# Side-chain swaps in a minibinder for a STAS/SEC14 domain-containing protein

The target is a STAS/SEC14 domain-containing protein from Sphingomonadaceae.

Target sequence: MLTIDVADDGLVELVVDGAISREDYDRVVATLEAQFATHRKVNVVEIVRAFGGIAPALWWQEVKWSFGHLDRFGRCAMVTDSGWIGPVARTLGAMLPIELRTFGTNELAAARAWARGSD

Starting binder sequence: SDNMTPEELEEAIEKVYEEVEEEYEESEPDELAKVVYKLLGKVKKRVLDNVKKSDNEAEKRIALIFLLASLRPFKEELKRNRQ

Predicted starting complex, target first:
């Protein structure tokens, strides 16, 4: 299950709690593309409570879409206590031209502030 | 893959990763494929290192399934790049 919220300032907040369906993916892409229409760069907070997987074809579709839009993202905060998702996210942040930082779930307020540029 | 043990998942990952390496050497990768190949190598190491330390069986299984699910479609992408 994936929950999407868009704040008044354009911050997109995603909550992942389970498996990601095609419907979830389509909603995220539609939301981000709508924000791209009014923001040159979109800030994101992704909160992973529990990751239940994603279909391989859908995952690859997401990878290709994301790589085609790297310049449209501002600050991306990944909020997770996972022993593997955090390290993977930090690897991505070190290798890609994106501002990606990881935060623990007890640091959500800091993640939101950082993603907004109000840190 | 839902019925695979962690050991079976790790063995499948190693086999598919070797196949990815072979396809990568035989392909003419574009810039996206080059970046993804380097990422998958590092991600594989991070996931497998974490699995060795973790006592959380459900999290280990999801991580291994995700890694395998990442490798297979990338192998198919590399095959298309050969053509």
């Amino acid at each position: 299950m994936l929950t999407i919220d868009v704040a008044d300032d354009g911050l997109v907040e995603l909550v992942v709690d389970g498996a990601i369906s095609r419907e979830d993916y389509d909603r995220v892409v539609a939301t981000l593309e709508a924000q791209f229409a009014t923001h040159r760069k979109v800030n994101v907070v992704e909160i992973v409570r529990a990751f239940g997987g994603i279909a391989p074809a859908l995952w690859w579709q997401e990878v290709k879409w994301s790589f085609g839009h790297l310049d449209r993202f501002g600050r991306c905060a990944m909020v997770t206590d996972s022993g593997w998702i955090g390290p993977v996210a930090r690897t991505l942040g070190a290798m890609l031209p994106i501002e990606l930082r990881t935060f623990g779930t007890n640091e959500l307020a800091a993640a939101r502030a950082w993603a907004r540029g109000s840190d | 893959s839902d019925n695979m043990t962690p050991e079976e998942l790790e063995e499948a990952i190693e086999k598919v990763y070797e196949e990815v390496e072979e396809e990568y050497e035989e392909s003419e990768p574009d810039e996206l494929a080059k970046v993804v190949y380097k990422l998958l190598g590092k991600v594989k190491k991070r996931v497998l290192d974490n699995v060795k330390k973790s006592d959380n069986e459900a999290e280990k299984r999801i991580a291994l399934i995700f890694l395998l699910a990442s490798l297979r479609p990338f192998k198919e992408e590399l095959k298309r790049n050969r053509q």

Every structure here, and every verdict on whether binding rises, falls or holds, is computed rather than measured.

## N50I

Would N50I be preferred over the starting binder, our first template, for engaging the target?

Result: Yes, it is predicted to bind better. In binder helix 2, N50 lies against target G83 and W84 and hydrogen-bonds to the G83 backbone. Isoleucine gives up G83, keeps W84 and reaches target P87, suggesting that covering these rings is worth more than the hydrogen bond. Nearby contacts shift too, with binder V43 gaining target L92. This mutant becomes the template.

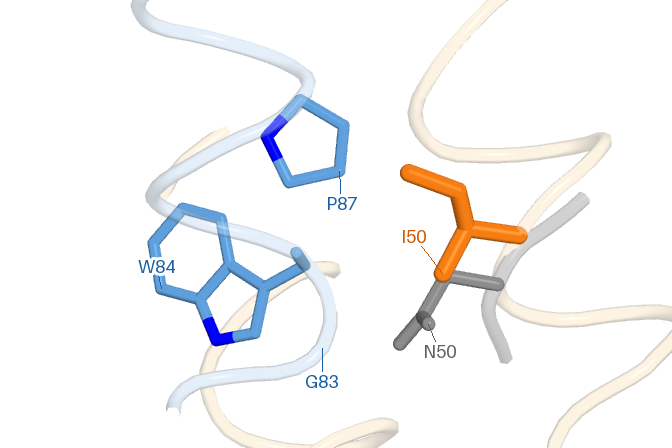
N50I beside target G83, W84 and P87, with the old side chain gray, the new one orange and target residues blue. These views use one predicted model apiece and draw its polar contacts as dashes; only those that persist from model to model count as bonds in the text.

## V43D+E77D

Is V43D+E77D bad news for binding?

Result: Yes, predicted binding suffers badly. In the template, binder V43 sits against target V88 and L92, and E77 in helix 3 rests on target W60. The mutant cannot be placed reliably, so its contacts are unknown. Burying a charge at 43 is a plausible cost, though the shorter acid at 77 may contribute.

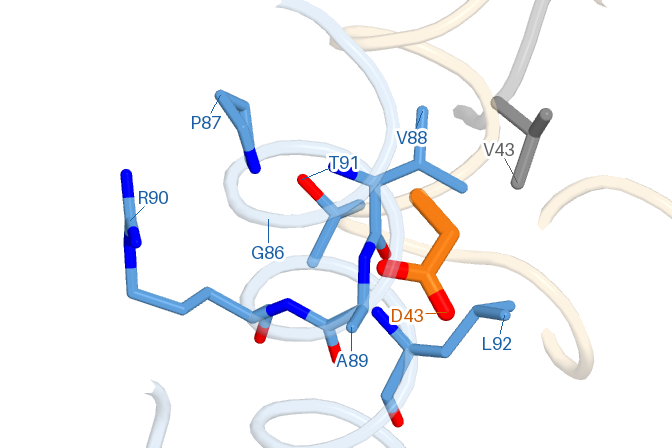
V43D laid onto the earlier design's pose, near target V88, T91 and L92.

## L39Q+S70N

Does L39Q+S70N weaken or strengthen binding to the target?

Result: It greatly weakens predicted binding. Binder L39 in helix 2 nestles among target F67, L92, M95 and L96, while S70 in helix 3 meets target W59. No dependable complex emerges for the mutant. A polar amide probably suits that greasy cluster poorly, and asparagine may crowd the tryptophan, but the effects cannot be separated.

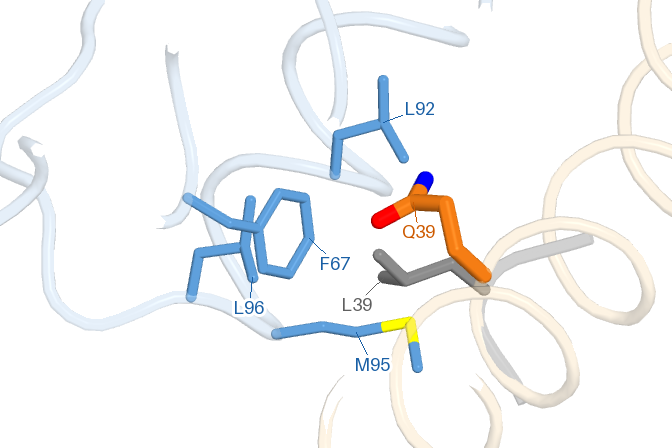
L39Q overlaid on the earlier design's pose, with target F67, L92, M95 and L96.

## V43Y+F66I

Would V43Y+F66I engage the target better than the template does?

Result: No, neither is predicted to have the edge. Tyrosine at binder position 43 retains target V88 and L92. In helix 3, isoleucine at 66 keeps target F51 and W84 but trades W59 for G53. Binder R46 gains target V88 and T91, while binder I62 loses W84. Both swapped sites seem to accept another largely nonpolar shape, although a gain could be masking a loss. The template stays.

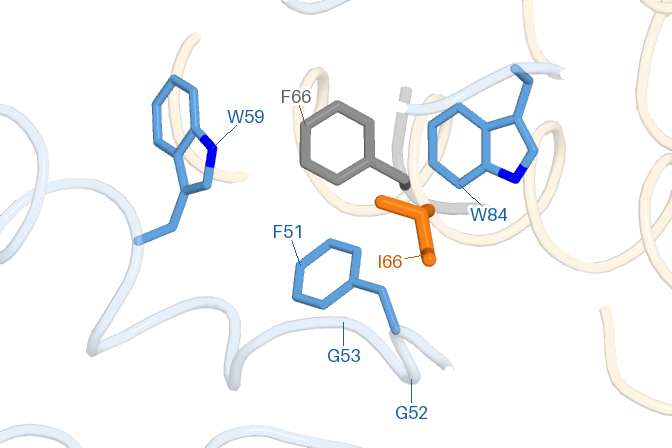
F66I with target F51, G53, W59 and W84.

## I50F

Does I50F spell trouble for binding?

Result: No, the prediction is neutral. Phenylalanine keeps target W84 and exchanges P87 for G83. Elsewhere, binder K42 gains target T91, while binder V43 and I62 lose target L92 and W84, respectively. Either hydrophobic side chain apparently covers this spot adequately, and the template keeps isoleucine.

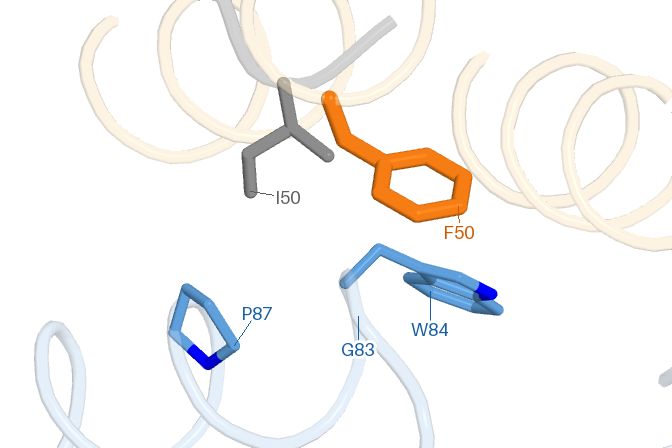
I50F beside target G83, W84 and P87.

## L39Y+I62V

Is binding weaker or stronger with L39Y+I62V?

Result: Much weaker, by prediction. Tyrosine at binder position 39 keeps target L92, M95 and L96 and hydrogen-bonds to the backbone of the latter two, but loses F67. Valine at 62, in helix 3, touches target F51 instead of W84. Losing either aromatic partner could matter, and the new hydrogen bonds evidently do not compensate.

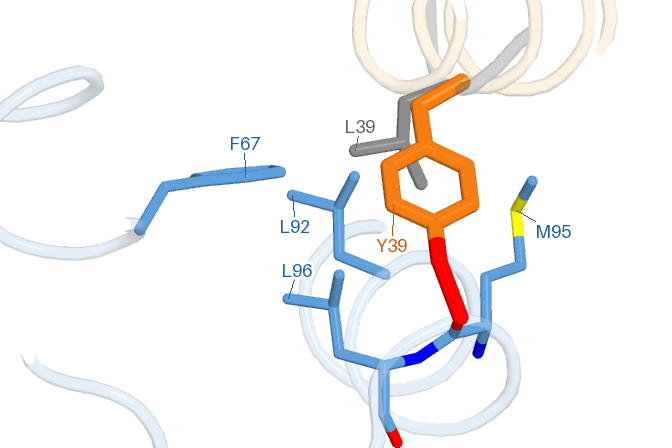
L39Y among target F67, L92, M95 and L96.

## L32I+A69L

Should we prefer L32I+A69L to the template for engaging the target?

Result: No, the template is predicted to bind far better. Binder position 32, in helix 2, touches target F67 with either side chain. In helix 3, A69 only grazes target P56, and leucine makes fuller contact with it. These contacts do not explain so large a loss.

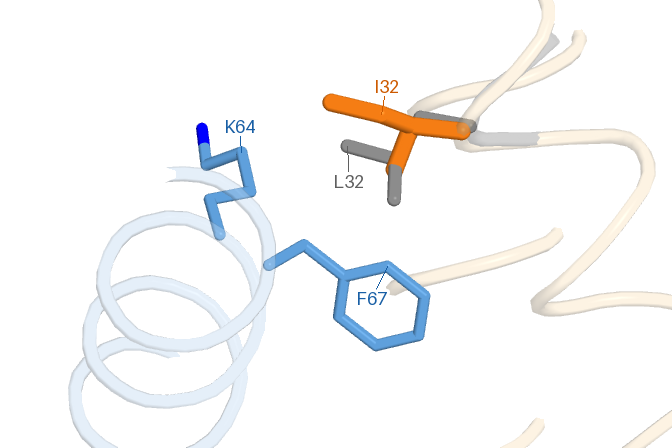
L32I next to target K64 and F67.

## A69I+S70L

Is A69I+S70L bad news at the interface?

Result: Yes, computed binding suffers. The faint contact at binder position 69 moves from target P56 to I54, and leucine at 70 merely brushes target W59, against which serine sits well. Binder R46 also comes close to the like charge of target R90. Branched bulk on this stretch of helix 3 may disturb the seating, though neither swap is tested alone.

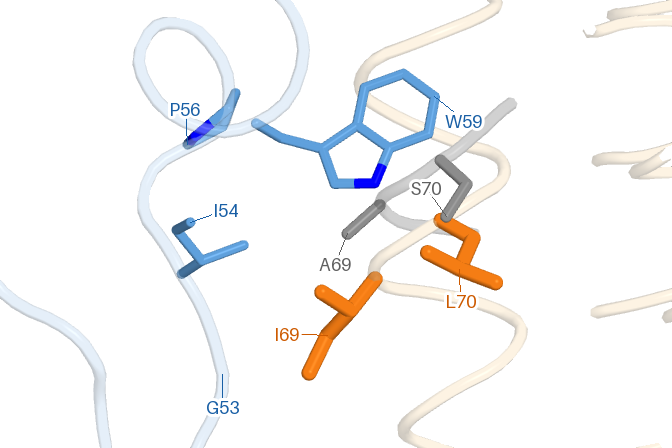
A69I and S70L with target G53, I54, P56 and W59.

## L39D+S70N

Does L39D+S70N loosen or tighten the hold on the target?

Result: It is predicted to loosen it severely. The mutant has no trustworthy bound structure, so we know only what is at stake: binder L39 against target F67, L92, M95 and L96, and binder S70 against target W59. Aspartate would bring a charge into a nonpolar cluster, which is usually costly. Yet S70N accompanies both this swap and L39Q, so it could share the blame.

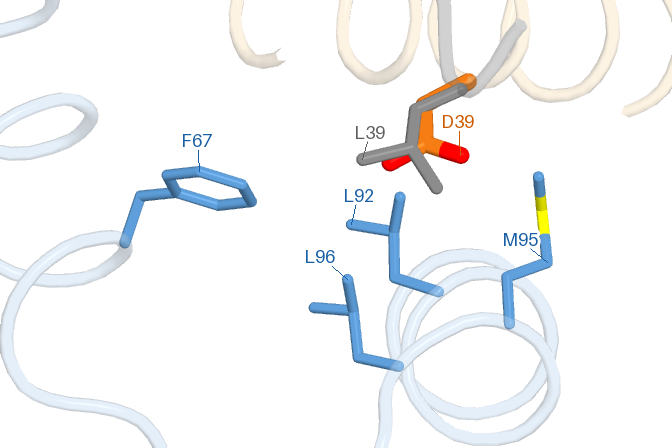
L39D with target F67, L92, M95 and L96.

## V43L+E59D

Would the target favor V43L+E59D over the template?

Result: No, the template is expected to bind better. Leucine at binder position 43 keeps target V88 but loses L92. In helix 3, E59 hydrogen-bonds to target S82 and W84, whereas aspartate touches W84 without those bonds. The shorter acid may lack the reach, although the altered fit at 43 could also be responsible.

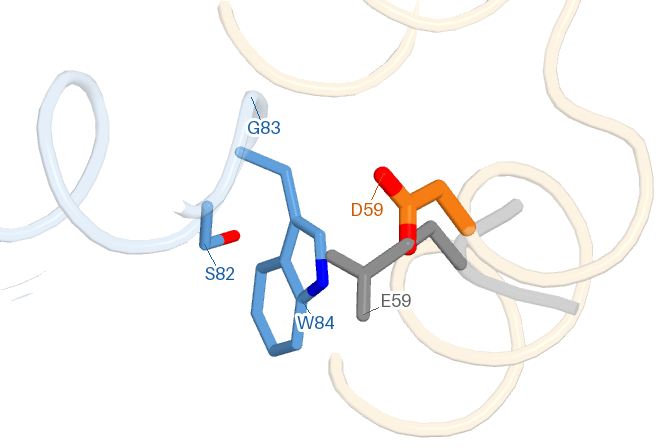
E59D beside target S82, G83 and W84.

## K42A+V47I

Is K42A+V47I bad news for binding?

Result: No, good news: predicted binding rises. Both swaps lie in binder helix 2. Alanine at 42 preserves the contact with target M95 while removing a long, charged side chain. V47 scarcely reaches target V88, and the larger isoleucine settles against it. Either change could suit this nonpolar surface, so the credit belongs to the pair, and both enter the template.

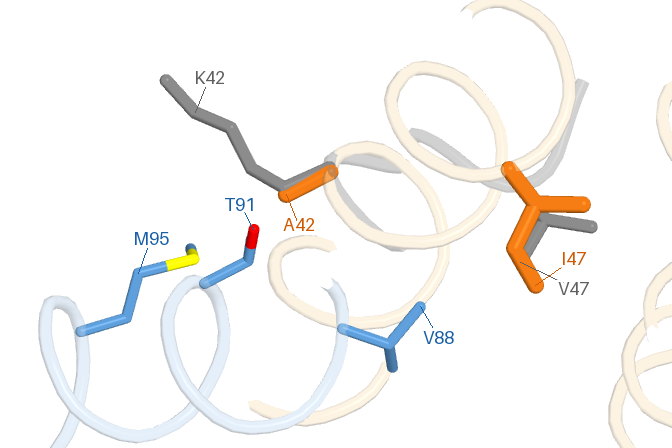
K42A and V47I facing target V88, T91 and M95.

## A69N

Does A69N weaken or strengthen binding?

Result: Neither, modelled binding is steady. In this template, binder A69 has no consistent target partner. Asparagine reaches target P56, but that contact appears to add little, and the template keeps alanine.

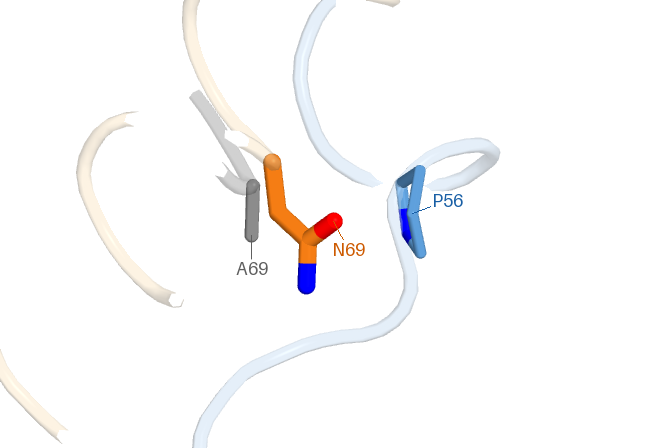
A69N near target P56.

## E59T+P73V

Would E59T+P73V be preferred over the template?

Result: No, the template has the better predicted binding. Threonine at binder position 59 retains target W84 but loses S82 and the hydrogen bond to the G83 backbone. Valine at 73, in helix 3, keeps target W59 and adds P56. Meanwhile, binder L32, L39 and L40 lose target V63, F67 and W59, respectively. Shorter reach at 59 is again a suspect, but replacing proline may also change how the helices sit.

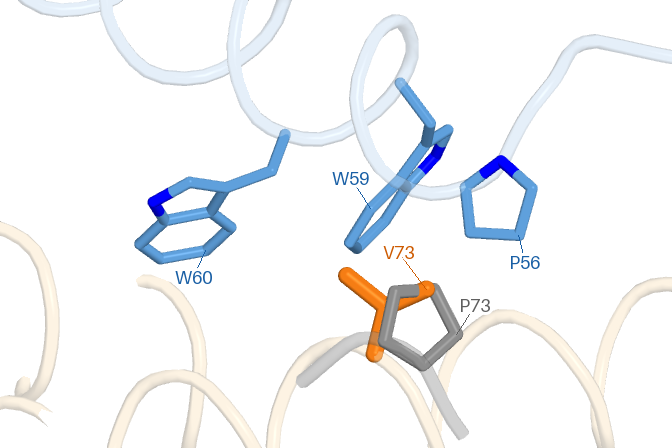
P73V with target P56, W59 and W60.

## I62E+A69N

Should we worry about binding with I62E+A69N?

Result: No, binding is predicted to improve. Binder I62 touches target W84; glutamate keeps that contact, adds a hydrogen bond to it and reaches target F51. Asparagine at 69 only skims target W59. Because A69N alone is neutral on the same template, I62E is the likely source of the gain, perhaps by pairing a carbon stem for the rings with a hydrogen-bonding tip. Both swaps join the template.

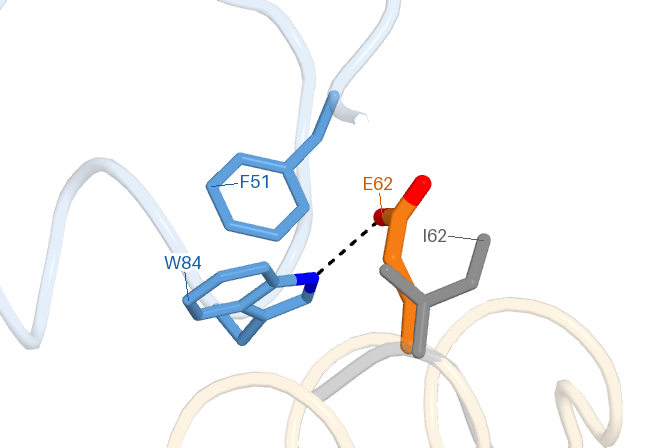
I62E beside target F51 and W84.

## E77Y

Does E77Y lower or raise affinity for the target?

Result: Neither, predicted affinity holds. Binder E77 lies against target W60 and hydrogen-bonds to it, while tyrosine keeps only the contact. The bond may be dispensable, or the ring may make up for it. Glutamate stays.

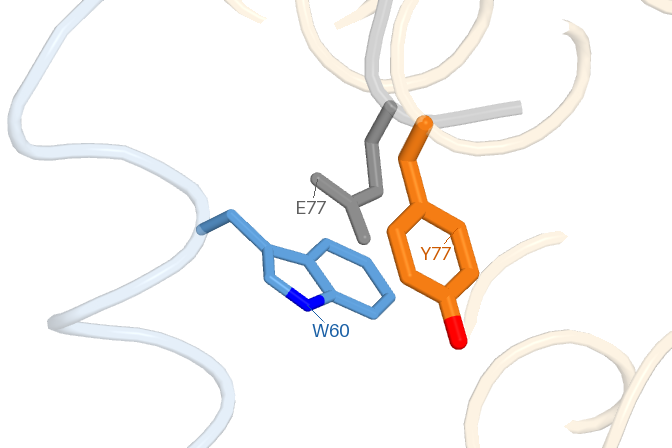
E77Y next to target W60.

## N69D

Would N69D outdo the template in engaging the target?

Result: No, the two are predicted to bind about equally. Both asparagine and aspartate make just a glancing contact with target W59, so the added charge probably remains exposed to water. The template keeps N69.

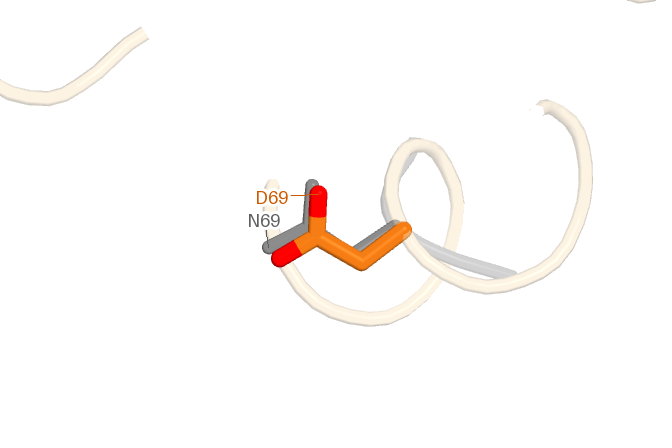
N69D, with no target residue close enough to be drawn.

## R46E+A63N

Is R46E+A63N bad news for binding?

Result: Yes, computed binding falls sharply. In helix 2, R46 hydrogen-bonds to target T91, whereas glutamate touches P87 instead. In helix 3, A63 fits against target W84, which asparagine hardly contacts. Binder A42, V43 and I47 also lose target M95, L92 and V88, respectively. Helix 2 seems to be unseated, whether by the charge reversal, the larger polar group at 63, or both. The template stays.

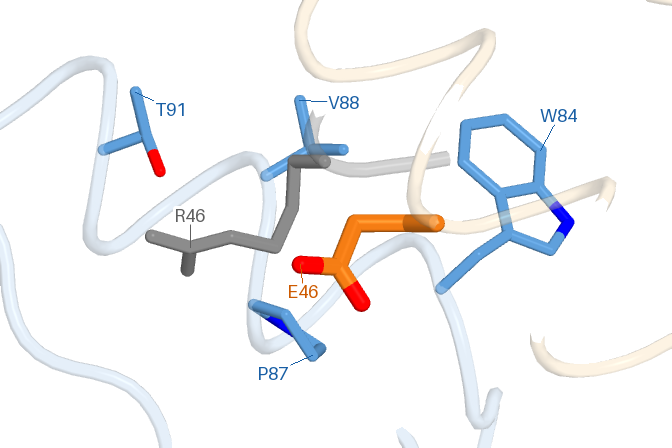
R46E with target W84, P87, V88 and T91.

## What does this target want from a binder?

The best design of the series carries K42A+V47I+N50I+I62E+A69N. It is predicted to bind far better than the start, and its interface is modelled with confidence.

Final binder sequence: SDNMTPEELEEAIEKVYEEVEEEYEESEPDELAKVVYKLLGAVKKRILDIVKKSDNEAEKREALIFLLNSLRPFKEELKRNRQ

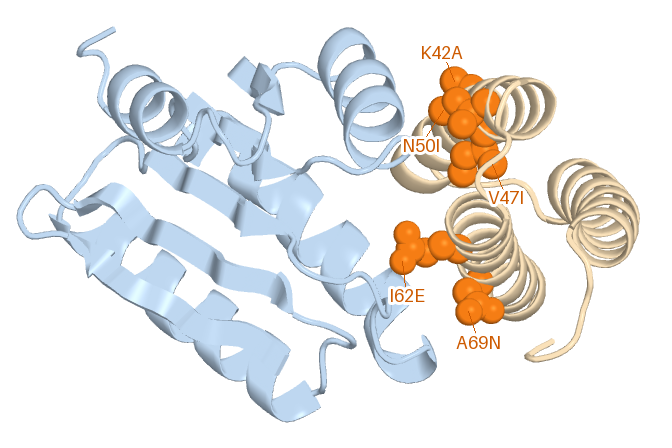
The whole final complex, with the target pale blue, the binder pale orange and side chains that differ from the start as orange spheres.

Along binder helix 2, the predictions favor a mostly nonpolar face. L32, V35 and V36 cover the region of target W60 and F67, and leucine at 39 fits among target F67, L92, M95 and L96. Binder V43 and I47 meet target V88, with I47 favored together with a small alanine at 42. Position 50 does best with a hydrophobic side chain, isoleucine or phenylalanine, against target W84. Binder R46 adds a hydrogen bond to target T91.

Along helix 3, they favor long glutamates at 59 and 62 to hydrogen-bond with the target loop around G83 and W84. A small alanine at 63 and a hydrophobic residue at 66 complete the surroundings of that tryptophan. Binder S70, P73, F74 and E77 line target W59 and W60. Position 77 also accepts tyrosine, and 69 accepts alanine, asparagine or aspartate.

The warnings come from paired swaps, so each is tentative. The predictions disfavor polar groups or tyrosine at 39, an acid at 43, shorter side chains at 59, branched hydrophobic bulk at 69, larger residues at 70, and a reversed charge at 46 combined with asparagine at 63. Above all, they favor keeping the target's hydrophobic surface snugly covered, with hydrogen bonds added where that cover is preserved.